# A nanobody against a Paenibacillus ECF sigma factor

The binder covers a helical surface on an ECF-subfamily RNA polymerase sigma-70 factor from Paenibacillus. Leucines, alanines and aromatic rings give this surface its nonpolar character, with glutamates and a lysine set among them.

Target sequence: MKGTAVPSEKNEMRDASKSLSFGEKTEILKRYEAFSYQIAHYLLQEERAAQSAAEGALLELYRSEEFFRLTAIQKGEYVRKVSMKHALLVRRQADTSRMRA

Starting nanobody (VHH, 119 residues): QVQLVESGGGLVQAGGSLRLSCAASGSLFFLSNLGWYRQAPGKQRELVATINSGGSTNYADSVKGRFTISRDNAKNTVYLQMNSLKPEDTAVYYCRHEQTFLSKNTVYWGQGTQVTVSS

All structures and outcomes here are model predictions, not experimental results. Numbering is sequential along each chain and follows no antibody scheme.

At the start, F30 in the binder's CDR1 rests against target L29, L58, L59 and Y62, while binder S27 and L28 meet target E55. In CDR2, S53 hydrogen-bonds to target K30. In CDR3, F101 lies across target E33, Q51, A54, E55 and L58, and L102 meets target E33 and Y37. Each trial modifies the working design, meaning the best one so far.

## Trial 1

I'd call L31N a predicted loser for binding. This CDR1 position gives up its contact with target K30 for a hydrogen bond to target E33, and binder F30 loses target L59. The new bond apparently does not repay the lost nonpolar contact.

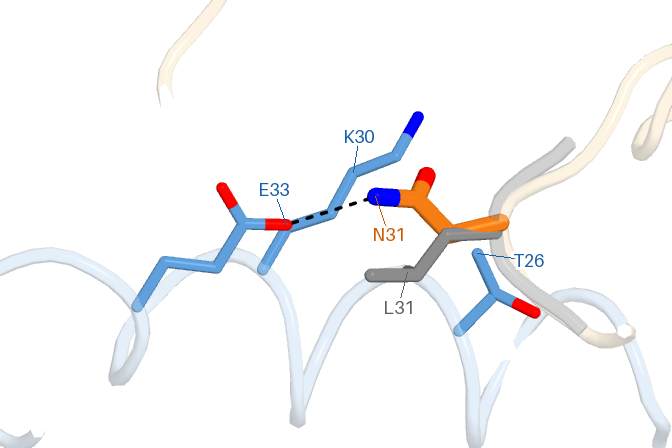
L31N, with the old side chain gray, the new one orange, and target T26, K30 and E33 blue. Only one of the repeated predictions is pictured each time, with dashes for its possible hydrogen bonds; some don't hold up in repeat predictions, and the text doesn't count them.

## Trial 2

Entry note: the L31F/F101Y/L102I variant is predicted to bind far less tightly than the working design. It cannot be placed reliably on the target. The substitutions look conservative, but all alter side chains that contact the helix bearing target K30 and E33, and their effects cannot be separated.

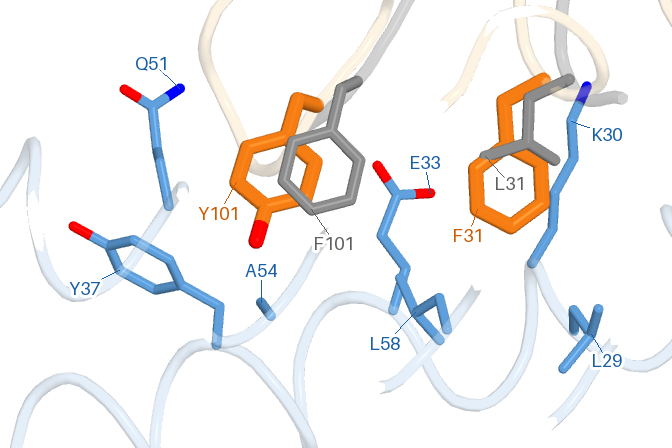
F101Y and L31F with target K30, E33, Y37 and L58.

## Trial 3

Following G54D, the binder is expected to bind more strongly. The CDR2 glycine only grazes target F22 and G23, and the aspartate sits near target E27, where like charges would ordinarily repel. The contacts do not explain the gain. G54D is carried forward.

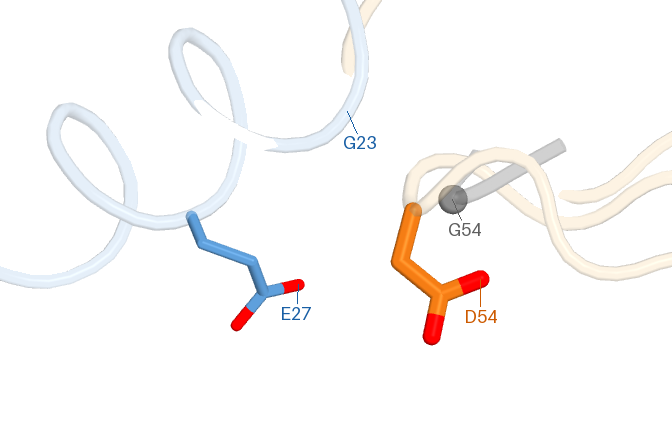
G54D with target G23 and E27.

## Trial 4

The computed binding outcome for F30M/G55Q/F101Y, against the working design, is a large loss. No dependable pose emerges. Binder G55 merely brushes target F22, whereas F30 and F101 both reach target L58 and its neighbours. Changing those rings is a plausible cause, though neither change is isolated.

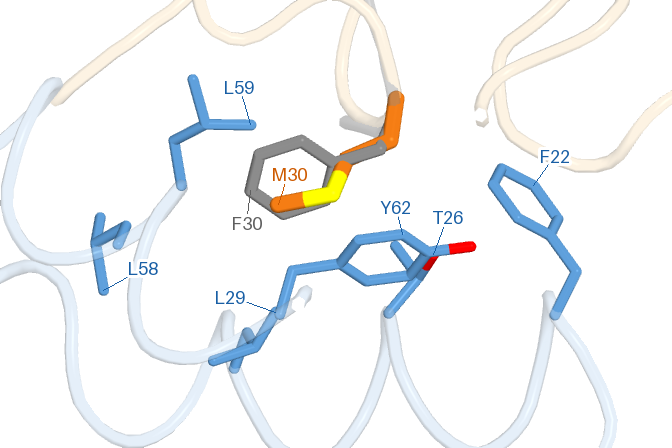
F30M with target L29, L58, L59 and Y62.

## Trial 5

I'd call S27K/L31Y/S103G a predicted winner for binding. Where binder L31 meets only target K30, Y31 spreads over target T26, L29, K30, E33 and L58 and hydrogen-bonds to E33. A broad ring with a polar tip seems well suited to this mixed patch.

Binder K27 trades the serine's hydrogen bond to target E55 for packing along E55, G56 and L59. Position 103 in CDR3 has no lasting contact either way, and binder S53 loses its bond to target K30. The credit belongs to the set, and all three substitutions are kept.

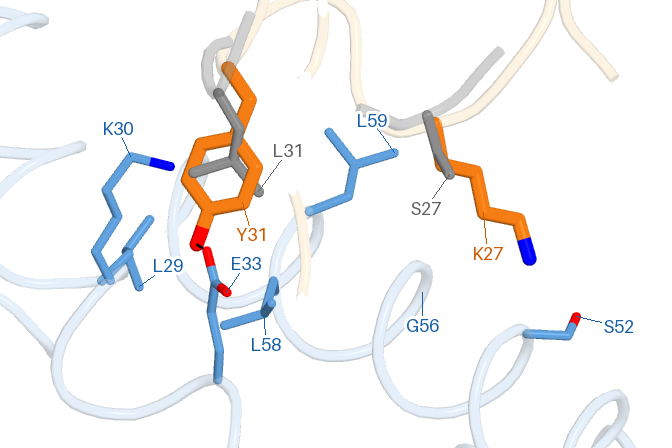
L31Y and S27K with target K30, E33, G56 and L59.

## Trial 6

Entry note: the F30Y/Y31F/L102Y variant is modelled to bind much less tightly than the working design. Its placement is uncertain. It adds a hydroxyl among the target's leucines, removes the one available to target E33, and enlarges the side chain beside target Y37. Any of these could contribute.

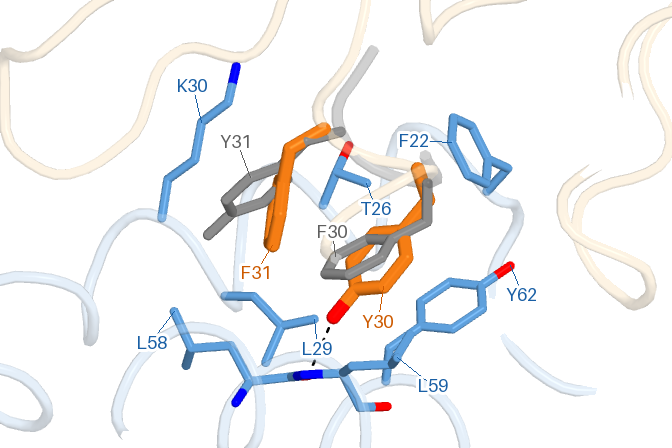
F30Y and Y31F with target L29, K30, L58 and Y62.

## Trial 7

Following K27S/Y31L/S53T/D54N, predicted binding is much weaker. Binder L31 retains only target K30, losing the bond to E33, and binder S27 hardly reaches target E55 and L59. The CDR2 positions are marginal before and after, which points toward the CDR1 reversions as the cause.

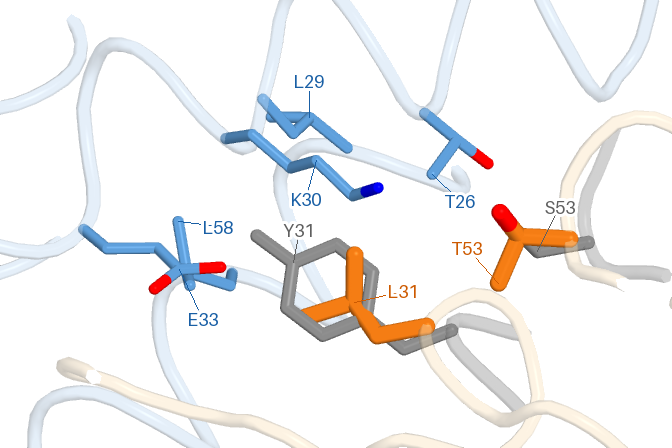
Y31L and S53T with target T26, K30, E33 and L58.

## Trial 8

For L28G/Y31I/D54N/L102P, the expected binding outcome is a large loss, with no trustworthy pose. Binder Y31 and the backbone of L102 both hydrogen-bond to target E33 in the working design. Isoleucine has no hydroxyl and proline no backbone NH, so both links may be lost.

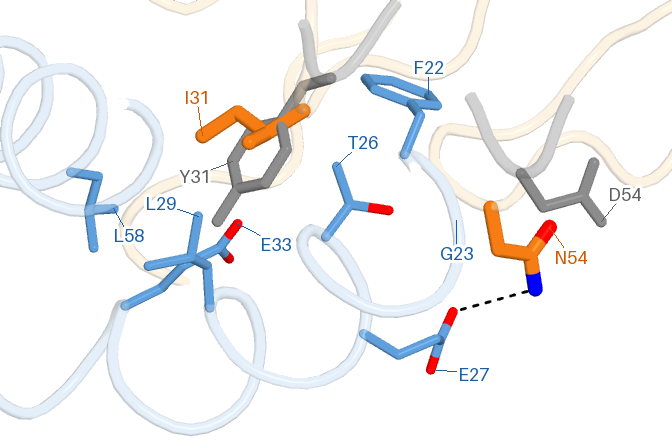
Y31I and D54N with target G23, E27, E33 and L58.

## Trial 9

I'd call L28N/F30Y/S53I a loser by a wide margin in predicted binding. Binder Y30 leaves target L29, L58, L59 and Y62 and hydrogen-bonds to E33, while binder Y31 loses its own bond there. The added hydroxyl may draw the ring out of its nonpolar site. Binder I53 gains contact with target F22, but N28 scarcely meets target E55, and framework N73 loses its bond to target Y62.

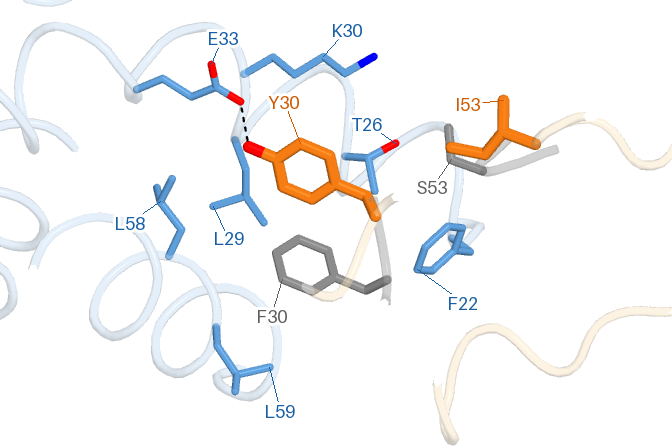
F30Y and S53I with target F22, T26, E33 and L58.

## Trial 10

Entry note: the L28H/F30L/F101K variant is computed to bind far less tightly than the working design, and no pose is convincing. Both phenylalanine rings are gone, and a charged side chain replaces the one against target A54 and L58. Lost hydrophobic burial is a reasonable guess.

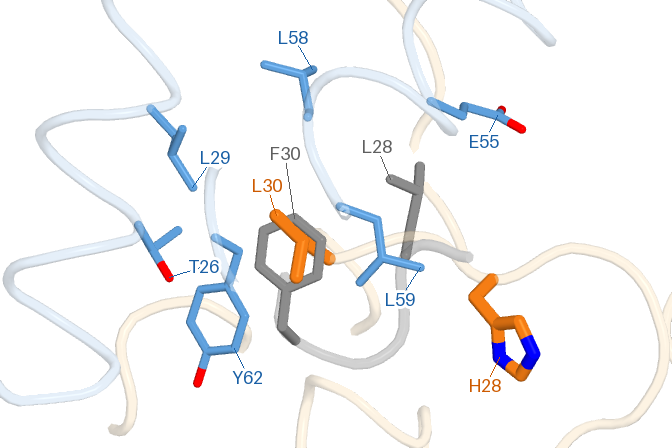
F30L and L28H with target E55, L58, L59 and Y62.

## Trial 11

Following L28A/F30I/Y31E/L102I, the binder is predicted to bind far more weakly. The complex is too uncertain to read new contacts from. CDR1 loses the rings that cover target L29 and L58, and a glutamate at binder position 31 could repel target E33.

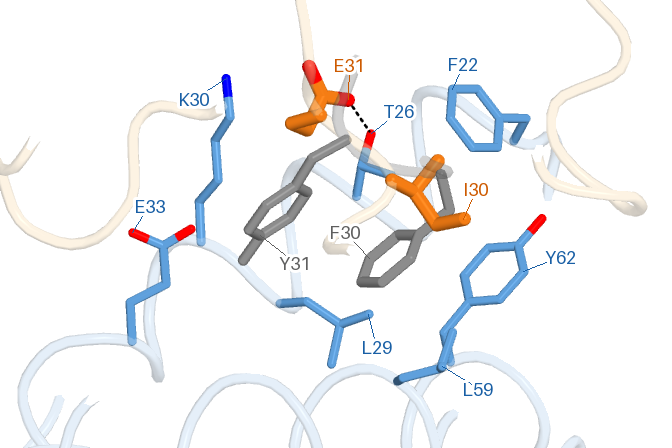
F30I and Y31E with target L29, K30, E33 and Y62.

## Trial 12

The modelled binding outcome for F30G, relative to the working design, is a large loss. Removing the ring that lies against target T26, L29, L58, L59 and Y62 is enough to leave the binder without a reliable pose. This suggests that F30 is an anchor, although glycine may also loosen the loop.

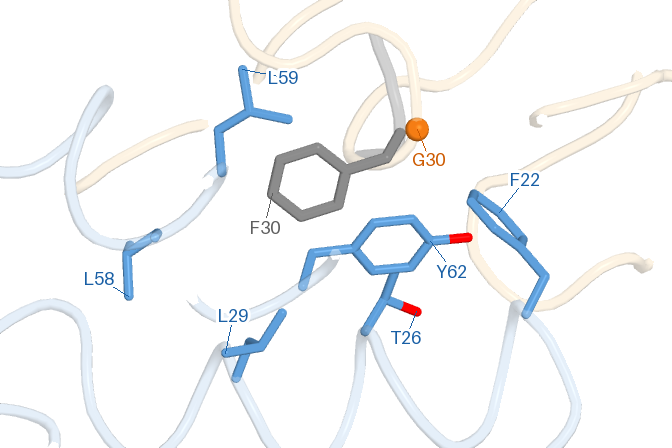
F30G with target T26, L29, L58, L59 and Y62.

## Trial 13

I'd call I51T/S53T/Q99L/N105D a winner for predicted binding. Binder S53 only skims the surface, whereas T53 settles against target F22 and T26, with a backbone hydrogen bond to T26. Binder Y31 gains a bond to the backbone of target K30, though it and F30 lose contact with target T26.

Binder positions 51, 99 and 105 make no persistent target contact, but could influence loop shape or overall charge. All four substitutions enter the working design.

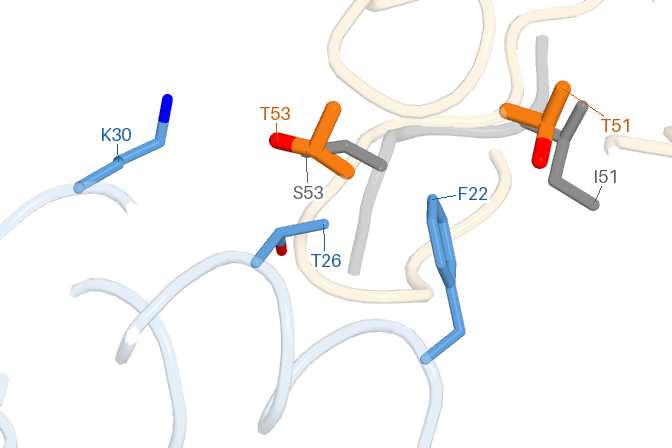
S53T and I51T with target F22, T26 and K30.

## Trial 14

Entry note: the Y31I/T100S/G103Y variant is expected to bind much less tightly than the working design. Binder I31 only grazes target K30 and E33, without the tyrosine's hydrogen bonds or its reach to target L58. The two CDR3 positions have little contact to lose, so Y31I is the likeliest cause.

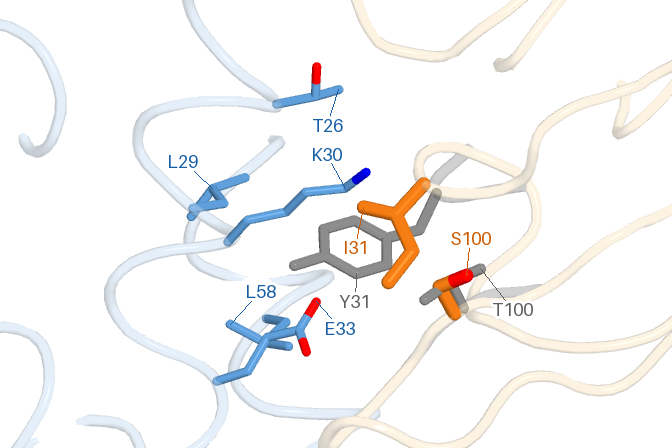
Y31I and T100S with target K30, E33 and L58.

## Trial 15

Following T53A, predicted binding is about as strong as before. Alanine loses the packing against target F22 and T26 but keeps the backbone hydrogen bond to T26, and binder F30 regains contact there. The threonine side chain therefore seems dispensable and may not explain the gain in trial 13. The working design keeps T53.

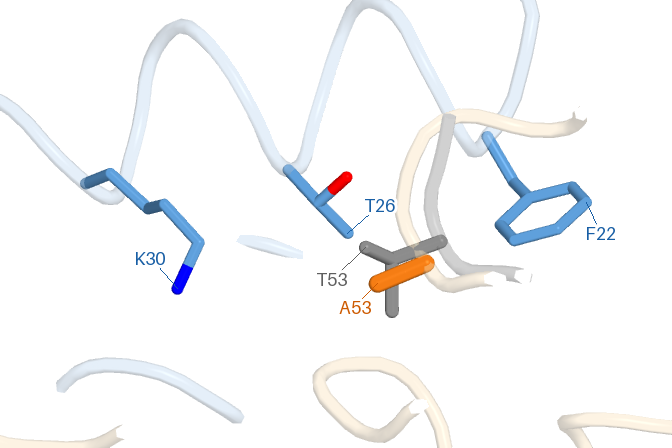
T53A with target F22, T26 and K30.

## Trial 16

For L28A/F30Y/D54I/G55A, the computed binding outcome is a large loss, and the binder finds no clear placement. Binder D54 and G55 have only glancing contact with target G23. As in trials 6 and 9, I suspect that a hydroxyl on binder residue 30 suits the target's leucine patch poorly, but other substitutions accompany it each time.

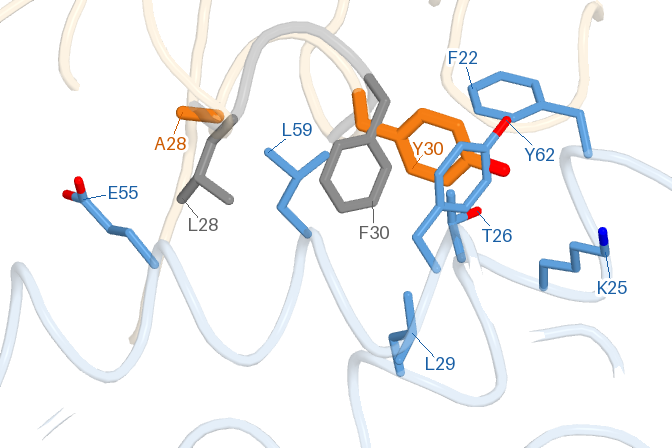
F30Y and L28A, with the variant laid onto the earlier design's pose, beside target L29, E55, L59 and Y62.

## Trial 17

I'd call L28R a heavy loser for predicted binding. The leucine lies against target E55, but arginine forms no salt bridge there. It meets target L59 instead and comes close to target R63, while binder K27 loses L59 and Y31 loses its bond to the backbone of target K30. Charge repulsion and a shifted interface probably both contribute.

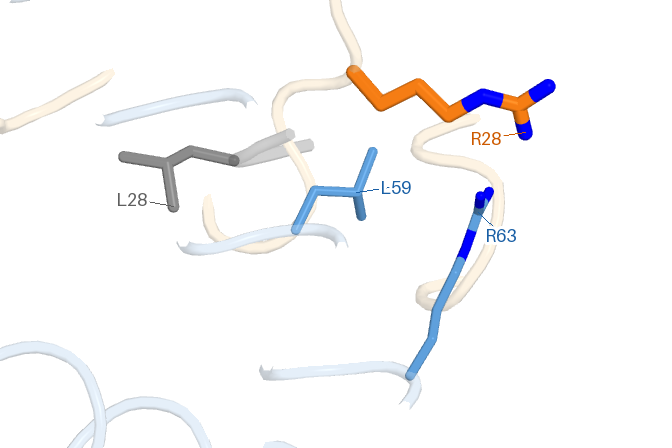
L28R, with the old binder laid onto the new pose, beside target L59 and R63.

## Trial 18

Entry note: the K27S/Y31L/T53S/D54G variant is predicted to bind far less tightly than the working design. All four positions return to their starting residues. Binder S53 recovers its bond to target K30, but L31 lacks the tyrosine's hydrogen bonds and S27 makes only faint contact with target E55 and L59. The recovered bond appears too little to compensate.

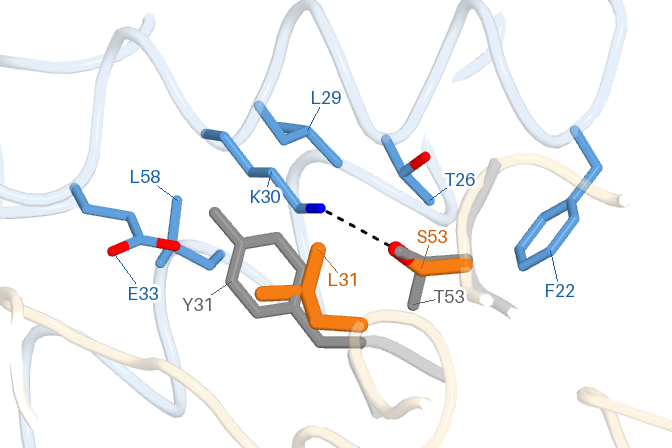
Y31L and T53S with target T26, K30, E33 and L58.

## Trial 19

Following L28A/Y31L/D54G, modelled binding is weaker. Binder A28 still meets target E55 and G54 stays peripheral, but L31 loses the bonds to target K30 and E33 and just brushes L58. Binder K27 gains a hydrogen bond to target S52, which might help explain why this loss is smaller than in the other trials containing Y31L.

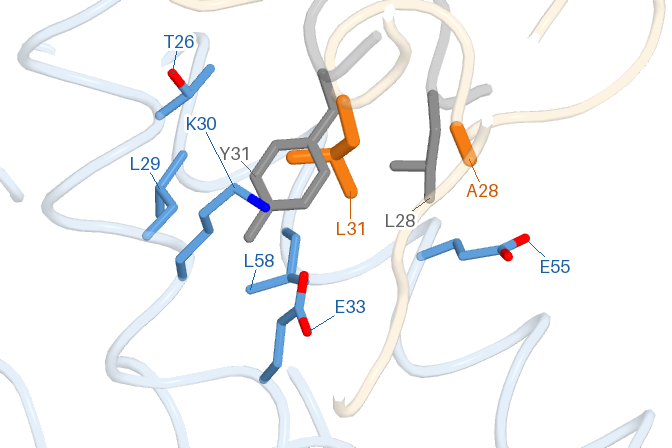
Y31L and L28A with target K30, E33, E55 and L58.

## The final design

The best design overall comes from trial 13. It carries S27K/L31Y/I51T/S53T/G54D/Q99L/S103G/N105D, has a confidently modelled interface, and is predicted to bind far better than the start.

Final sequence: QVQLVESGGGLVQAGGSLRLSCAASGKLFFYSNLGWYRQAPGKQRELVATTNTDGSTNYADSVKGRFTISRDNAKNTVYLQMNSLKPEDTAVYYCRHELTFLGKDTVYWGQGTQVTVSS

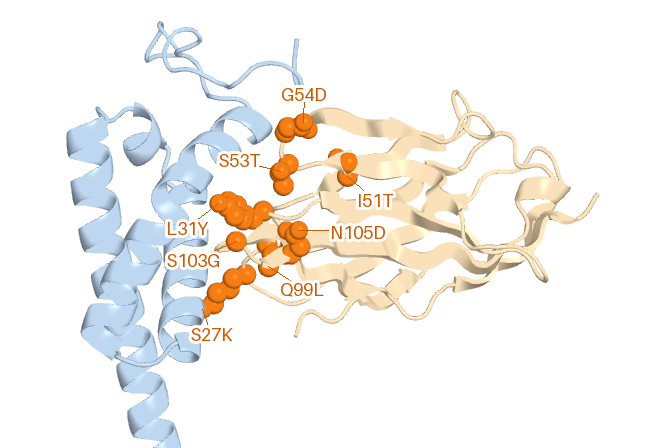
The final complex, with the target pale blue, the binder pale orange, and side chains that differ from the start as orange spheres.

## What this target wants

The predictions favor neighbouring aromatic residues with different jobs in CDR1. Binder position 30 does best as phenylalanine, against target L29, L58, L59 and Y62. Position 31 does best as tyrosine, which combines packing with hydrogen bonds to target E33 and the backbone of K30. Every variant replacing either ring fares worse, though only F30G tests such a removal alone.

In CDR3, the predictions favor keeping nonpolar F101 against target A54 and L58, and L102 beside target Y37 with its backbone free to bond to E33. Both are changed only in combinations, so this advice is less certain. Elsewhere, the favored binder has lysine at 27 and leucine at 28 along target E55, threonine or alanine at 53 near target T26, and aspartate at 54, whose benefit remains unexplained. Framework R71 and N73 meet target F22 and Y62 and are untested.

The predictions argue against shrinking binder residue 30 or adding a hydroxyl to it, against aliphatic or small polar side chains at 31, and against arginine at 28, where it approaches target R63.